# Nanobody substitutions against a MoaD/ThiS family protein

The target is a MoaD/ThiS family protein from a Candidatus Bathyarchaeota archaeon.

Target sequence: MVITVKLYGSLERFAERKTIEINIENKIIELKTVLKKLIELINKKEFKNVLESPGSCVIFVNGIEISALNGLNTLVKDRSEITIIPIVHGG

Starting nanobody sequence: QWQLVESGGGLVQAGGSLRLSCTASGFTISDVGSGWYRQTAGNEREWVAFIDSLGEAFYADSVKGRFTISRDNAKNTVYLQMNSLKPEDTAVYYCAARSAYYGGHSWGQGTPVTVSS

Computed backbone of the complex, before any changes:
Amino acid sequence: MVITVKLYGSLERFAERKTIEINIENKIIELKTVLKKLIELINKKEFKNVLESPGSCVIFVNGIEISALNGLNTLVKDRSEITIIPIVHGG
Amino acid sequence: QWQLVESGGGLVQAGGSLRLSCTASGFTISDVGSGWYRQTAGNEREWVAFIDSLGEAFYADSVKGRFTISRDNAKNTVYLQMNSLKPEDTAVYYCAARSAYYGGHSWGQGTPVTVSS
């Protein structure tokens, strides 16, 4: 499956790109696993630090904030769009 | 206690403009992230615009270039300027606040916006 990740703010700047497509063999996967793959793909300490800081980002799956879903355990399917917006710079 | 009060909704013709306001009490709006979400019947709230604690603004693709989020720290208020409105923008608009440190999370009561063709 293909998952599109849109990055904003400091995450976009550290990743040096706005949009990332992640290819995954699974048909369904948890958001936390997608985020782990994203961190590995970007491979930038600053990106990892922002994304892993507790509560530093708001995360949307198909435009819906994950707090209205299952948080990091939210299931992600083929062609899902993940949006990640940092709340504070470097926190 | 965190409270948010939205205002400024109403009926407007396509192509028109509205400005929504969200006044915070019980906390300082510039200490948190805040934004606007919208909801149509039978659906979850979707994000529209977000402003981080440093004042950087972000927009959903569907509103980019038409909507502007801003913050007036002296009034403890976040605004959404909505220009070039389309019937698809018809929804109840909610203001929300998010805190990185406390996990704090608040919604206003919502302000309805109707865009007629």

All structures and effects described here are predictions from a structural model, plausible but untested by experiment.

## A100->K

A100->K, in CDR3, is expected to enhance affinity and enters the parent sequence. Alanine only grazes target P54, G55, S56 and I87. The longer lysine lies against target G55 and hydrogen-bonds to target S53, which probably accounts for the gain.

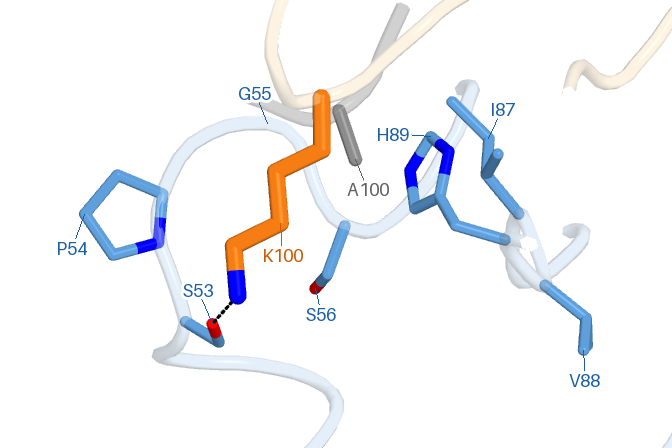
A100->K, with the old side chain gray, the new one orange, and target residues including S53, G55 and S56 blue. These views use one predicted model apiece and draw its polar contacts as dashes; the text counts only contacts that most of the models share.

## K100->E

The K100->E variant scores far below the parent sequence. Glutamate keeps the contact with target G55 but trades the hydrogen bond to target S53 for one to target H89, while binder H105 gains a bond to target E65. These additions apparently cannot replace lysine's bond or positive charge.

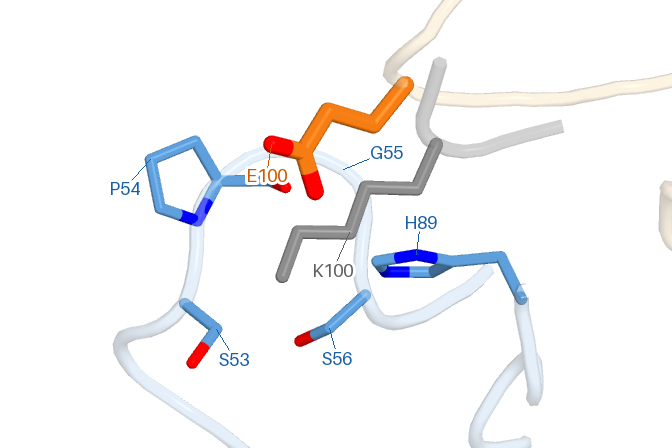
K100->E beside target S53, G55 and H89.

## K100->Y

K100->Y is predicted to be very harmful. The ring rests against target G55 and S56 without bonding to target S53. As with glutamate, the result suggests that contact with this loop is no substitute for a flexible, amine-tipped side chain.

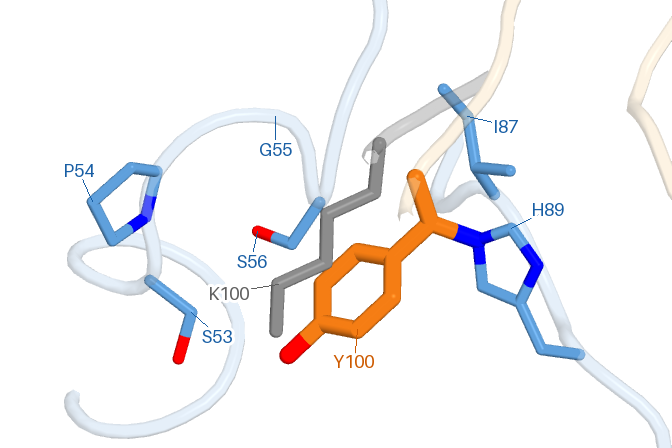
K100->Y beside target S53, G55 and S56.

## L54->G

With L54->G in CDR2, the modelled interface improves, and the substitution is carried forward alongside K100. Leucine's contact with target V88 disappears, and glycine only skims target H89. However, binder D52 and E56 both gain hydrogen bonds to that histidine, so glycine may let the loop bring its neighbours into position.

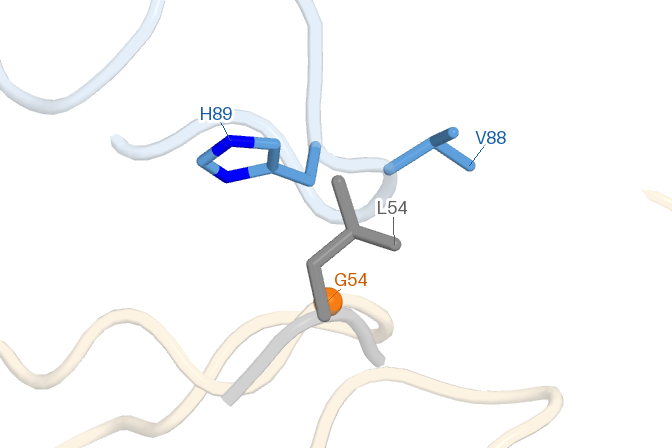
L54->G near target V88 and H89.

## R98->L

R98->L, in CDR3, is expected to reduce affinity sharply. Arginine lies across target V58 and I87 and forms a salt bridge with target E65, whereas leucine retains only the I87 contact. CDR2 also loses hydrogen bonds to target I87 and H89. A new bond from binder H105 to target E65 seems a poor replacement for the charge pair.

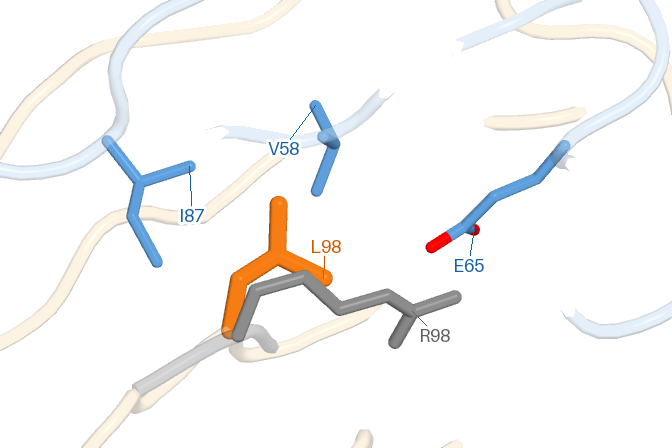
R98->L with target V58, E65 and I87.

## D52->S

The CDR2 variant D52->S ranks lower than the parent sequence. Serine still touches target H89 but lacks aspartate's hydrogen bond, perhaps because it is shorter and uncharged. Binder W47 also loses contact with target Y8.

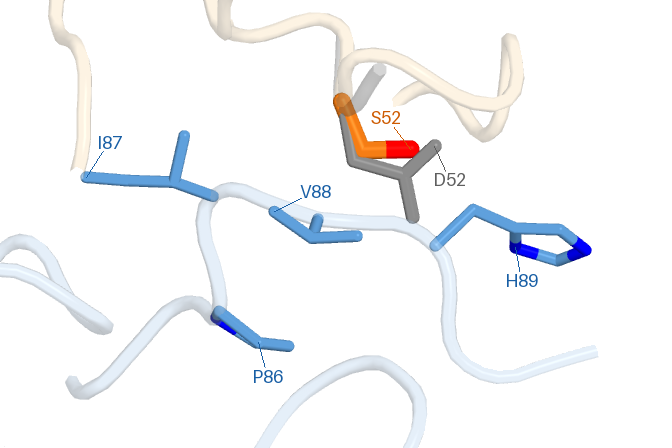
D52->S beside target I87, V88 and H89.

## E56->Q

E56->Q, also in CDR2, is predicted to be harmful. Glutamate forms a salt bridge with target R13 and a hydrogen bond with target H89; glutamine merely brushes target G9 and H89. Binder D52 loses its bond to the histidine too. Since the side chains are similar in size, charge is the likely difference.

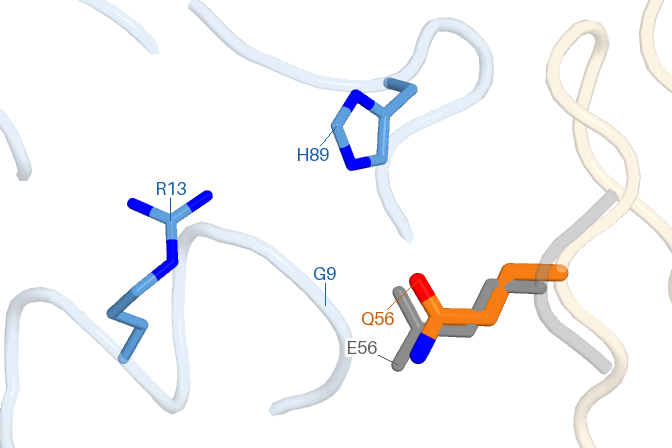
E56->Q with target G9, R13 and H89.

## R98->E

R98->E scores far below the parent sequence. The model cannot place this variant reliably, so its contacts are unknown. A plausible cause is that an acid facing target E65 turns arginine's attraction into repulsion.

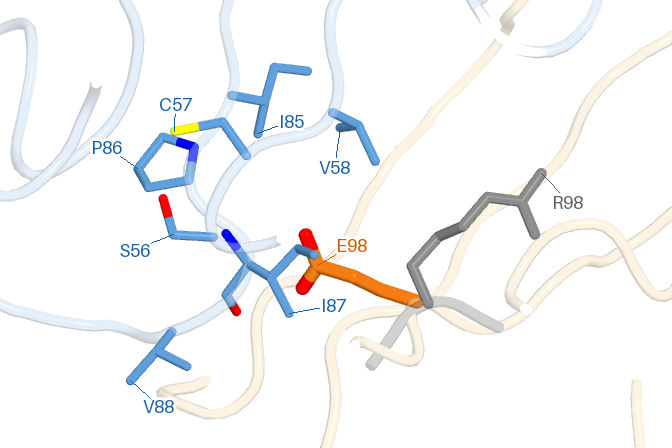
R98->E, overlaid on the parent sequence's pose, near target V58 and I87.

## F50->Y

The modelled interface deteriorates with F50->Y in CDR2. Phenylalanine sits against target V58, I85 and I87, and tyrosine loses the I87 contact. Its added hydroxyl may be awkward to accommodate on this nonpolar patch.

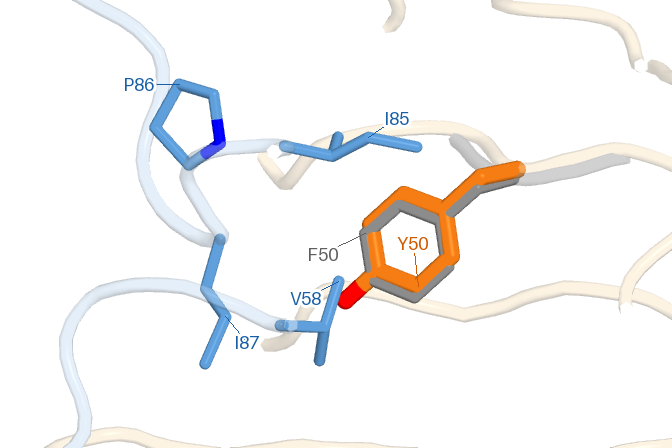
F50->Y with target V58, I85 and I87.

## F58->M

F58->M, in CDR2, is expected to reduce affinity. Methionine preserves phenylalanine's contacts with target Y8 and I85 but misses target G9. A flat, rigid ring probably covers this surface better than a flexible chain.

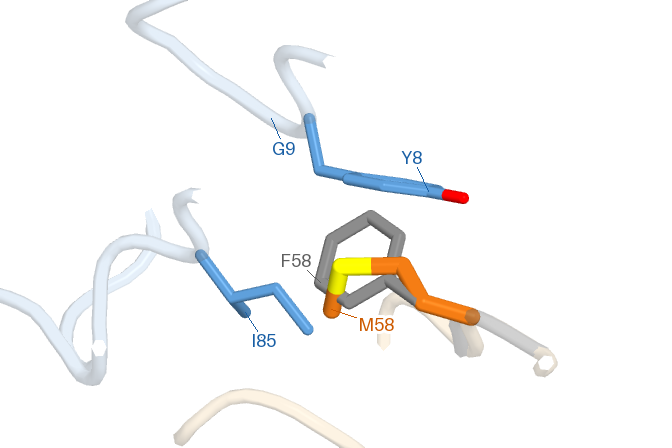
F58->M with target Y8, G9 and I85.

## G33->V

The CDR1 variant G33->V ranks much lower than the parent sequence. Valine meets target I87, which glycine scarcely reaches, and binder Y59 gains a backbone hydrogen bond to target Y8. Meanwhile, binder F50 shifts from target V58 and I87 to target F60, and binder D52 loses its bond to target H89. These disturbances may outweigh the gains.

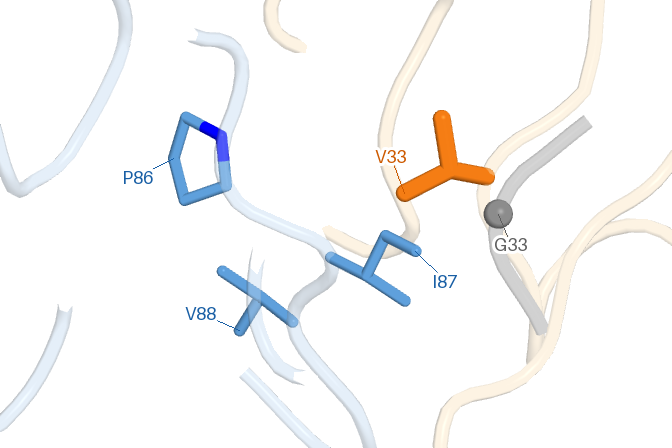
G33->V near target P86, I87 and V88.

## H105->F

H105->F, in CDR3, is predicted to be strongly harmful. Histidine makes only glancing contact with target E65 and S67, while phenylalanine presses against target V58 and E65. Hydrogen bonds from binder Y37 to target E65 and from binder K100 to target S53 disappear. The nonpolar ring may crowd an acid that needs polar partners.

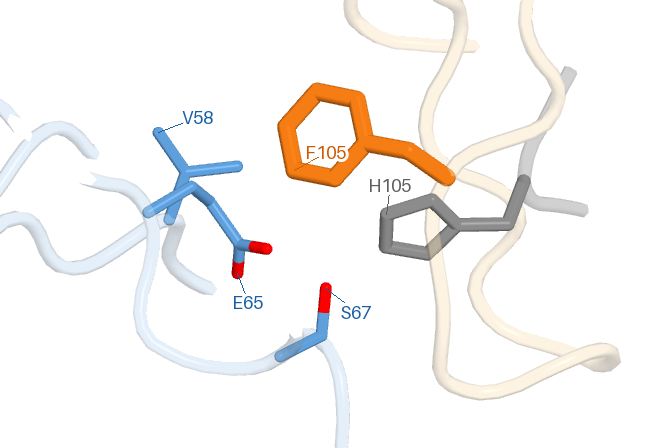
H105->F with target V58, E65 and S67.

## G33->Y

With G33->Y, the modelled interface deteriorates markedly. Tyrosine reaches target I85 and I87, but, as with valine, binder F50 moves toward target F60 and binder D52 no longer bonds to target H89. The extra packing appears not to repay that disruption.

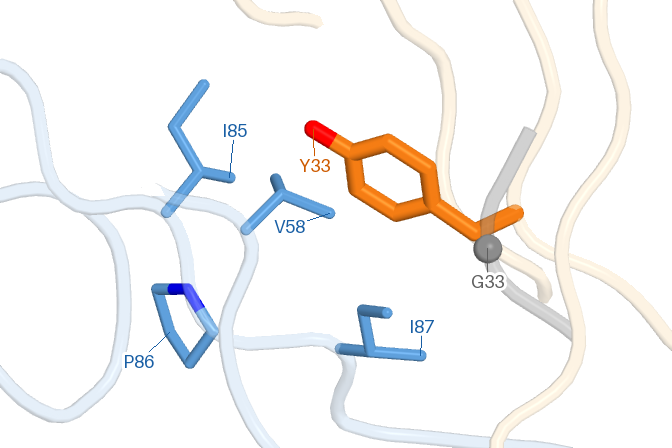
G33->Y near target V58, I85 and I87.

## E56->I

E56->I is expected to reduce affinity greatly. Isoleucine touches target H89 but can neither hydrogen-bond to it nor pair with target R13. Binder D52 loses its bond to the histidine, and binder W47 and F58 lose contact with target Y8 and G9, respectively. These wider losses may explain a larger penalty than glutamine's.

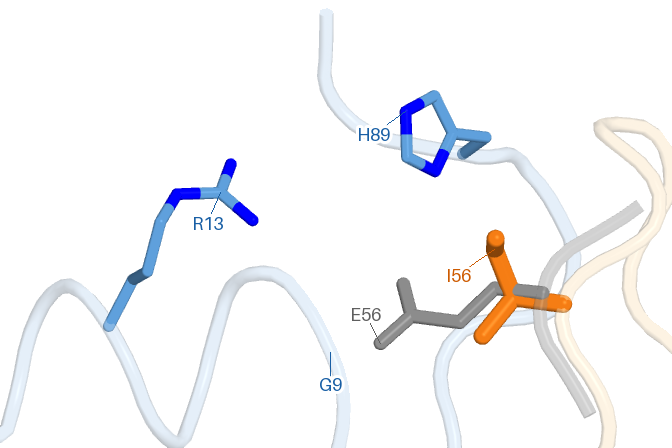
E56->I with target G9, R13 and H89.

## G54->D

G54->D scores below the parent sequence. Aspartate contacts target H89 more fully than glycine does, but binder D52 loses its hold on that residue and binder E56 no longer rests against it. The new side chain seems to compete with its acidic neighbours.

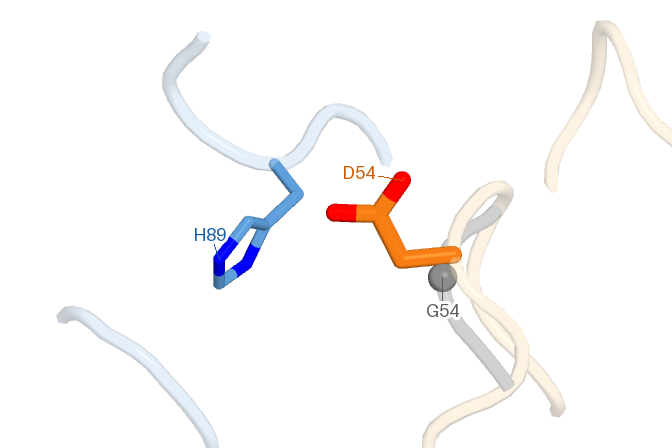
G54->D beside target H89.

## F50->R

The F50->R variant ranks far lower than the parent sequence. No dependable binding arrangement emerges, so contacts cannot explain the result. Burying a charge where phenylalanine meets target V58, I85 and I87 is likely to be costly.

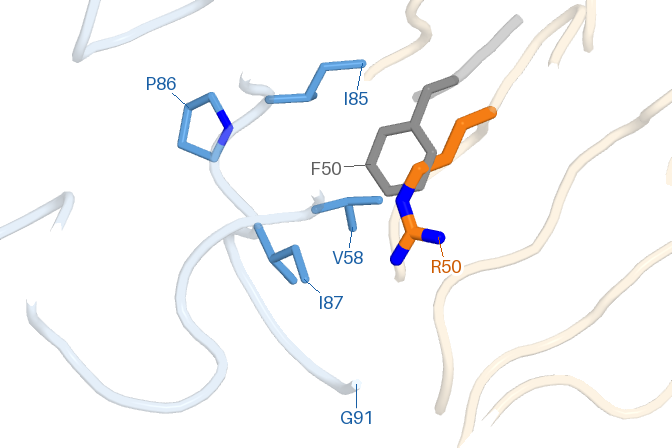
F50->R near target V58, I85 and I87.

## G54->N

G54->N is predicted to be very harmful. Asparagine only grazes target V88, and its neighbours rearrange. Binder D52 leaves target H89 for V88, while binder S53 exchanges its backbone bond with target I87 for a bond to the backbone of target V88. With leucine, aspartate or asparagine here, D52 lacks its histidine bond, suggesting that glycine enables it.

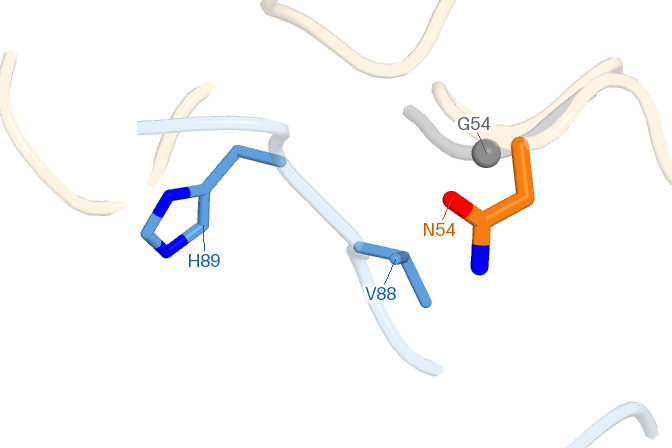
G54->N near target V88 and H89.

## D52->Y

The modelled interface deteriorates severely with D52->Y. Tyrosine lies against target I87 instead of bonding to target H89. Hydrogen bonds from binder S53 to target I87 and from binder E56 to target H89 also vanish, as though the ring were too bulky for this loop arrangement.

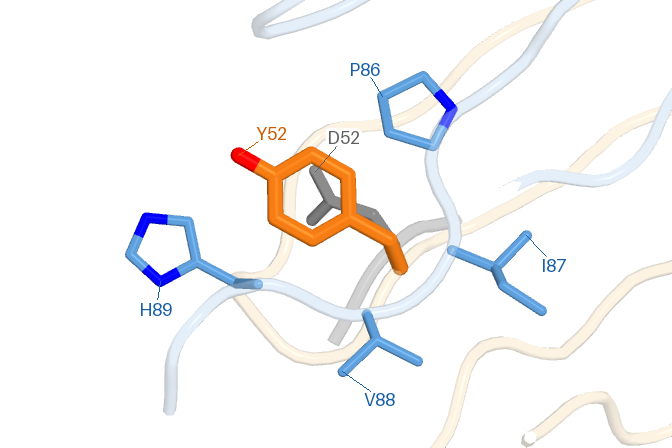
D52->Y beside target I87 and H89.

## G33->L

G33->L is expected to enhance affinity and joins the parent sequence. Leucine settles against target I87, and binder Y59 gains a backbone hydrogen bond to target Y8. Binder F50 moves from target V58 and I87 to target F60, and binder S53 loses its backbone bond to target I87. Unlike valine and tyrosine, however, leucine preserves the bond from binder D52 to target H89, which may be the deciding difference.

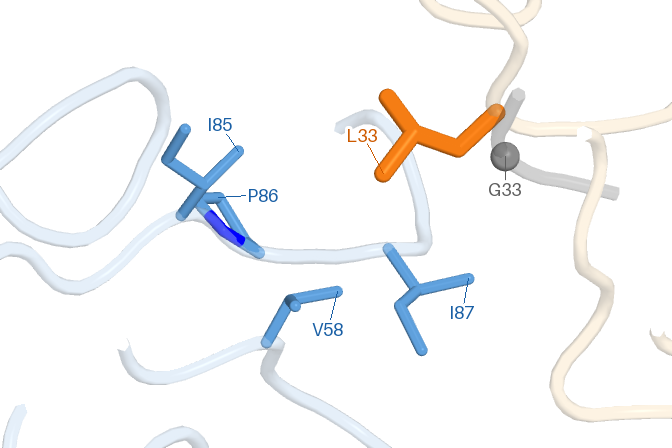
G33->L near target V58, I85 and I87.

## G33->L/L54->G/A100->K

The highest-ranked design combines G33->L/L54->G/A100->K. It scores far above the starting nanobody, and its interface is predicted with confidence.

Final sequence: QWQLVESGGGLVQAGGSLRLSCTASGFTISDVLSGWYRQTAGNEREWVAFIDSGGEAFYADSVKGRFTISRDNAKNTVYLQMNSLKPEDTAVYYCAARSKYYGGHSWGQGTPVTVSS

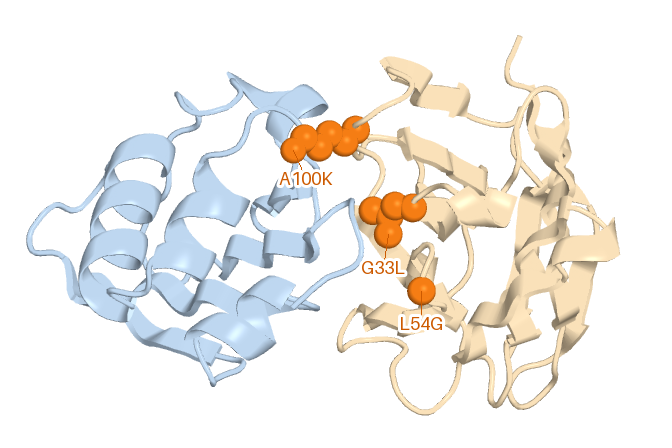
The whole final complex, with the target pale blue, the binder pale orange, and side chains that differ from the start as orange spheres.

## What the predictions favor

The predictions favor nonpolar cover for target Y8, F60, I85 and I87. The binder supplies it through W47, phenylalanines at 50 and 58, and leucine at 33. Framework contacts from binder Y37, E44, W47 and D61 appear in both the starting and final models, although no variant tests them.

Around this core, the preferred binder residues are R98 to pair with target E65, E56 to pair with target R13, D52 to bond with target H89, and K100 to reach target S53 and S56. Glycine at binder position 54 appears to leave room for the bond to the histidine.

On the binder, the predictions argue against removing or reversing those charges, adding polarity at 50, replacing the ring at 58 with methionine, adding a side chain at 54, or placing phenylalanine at 105. Shape matters at 33, where valine and tyrosine both add contact yet rank far lower: a new contact has to be weighed against the interactions it displaces.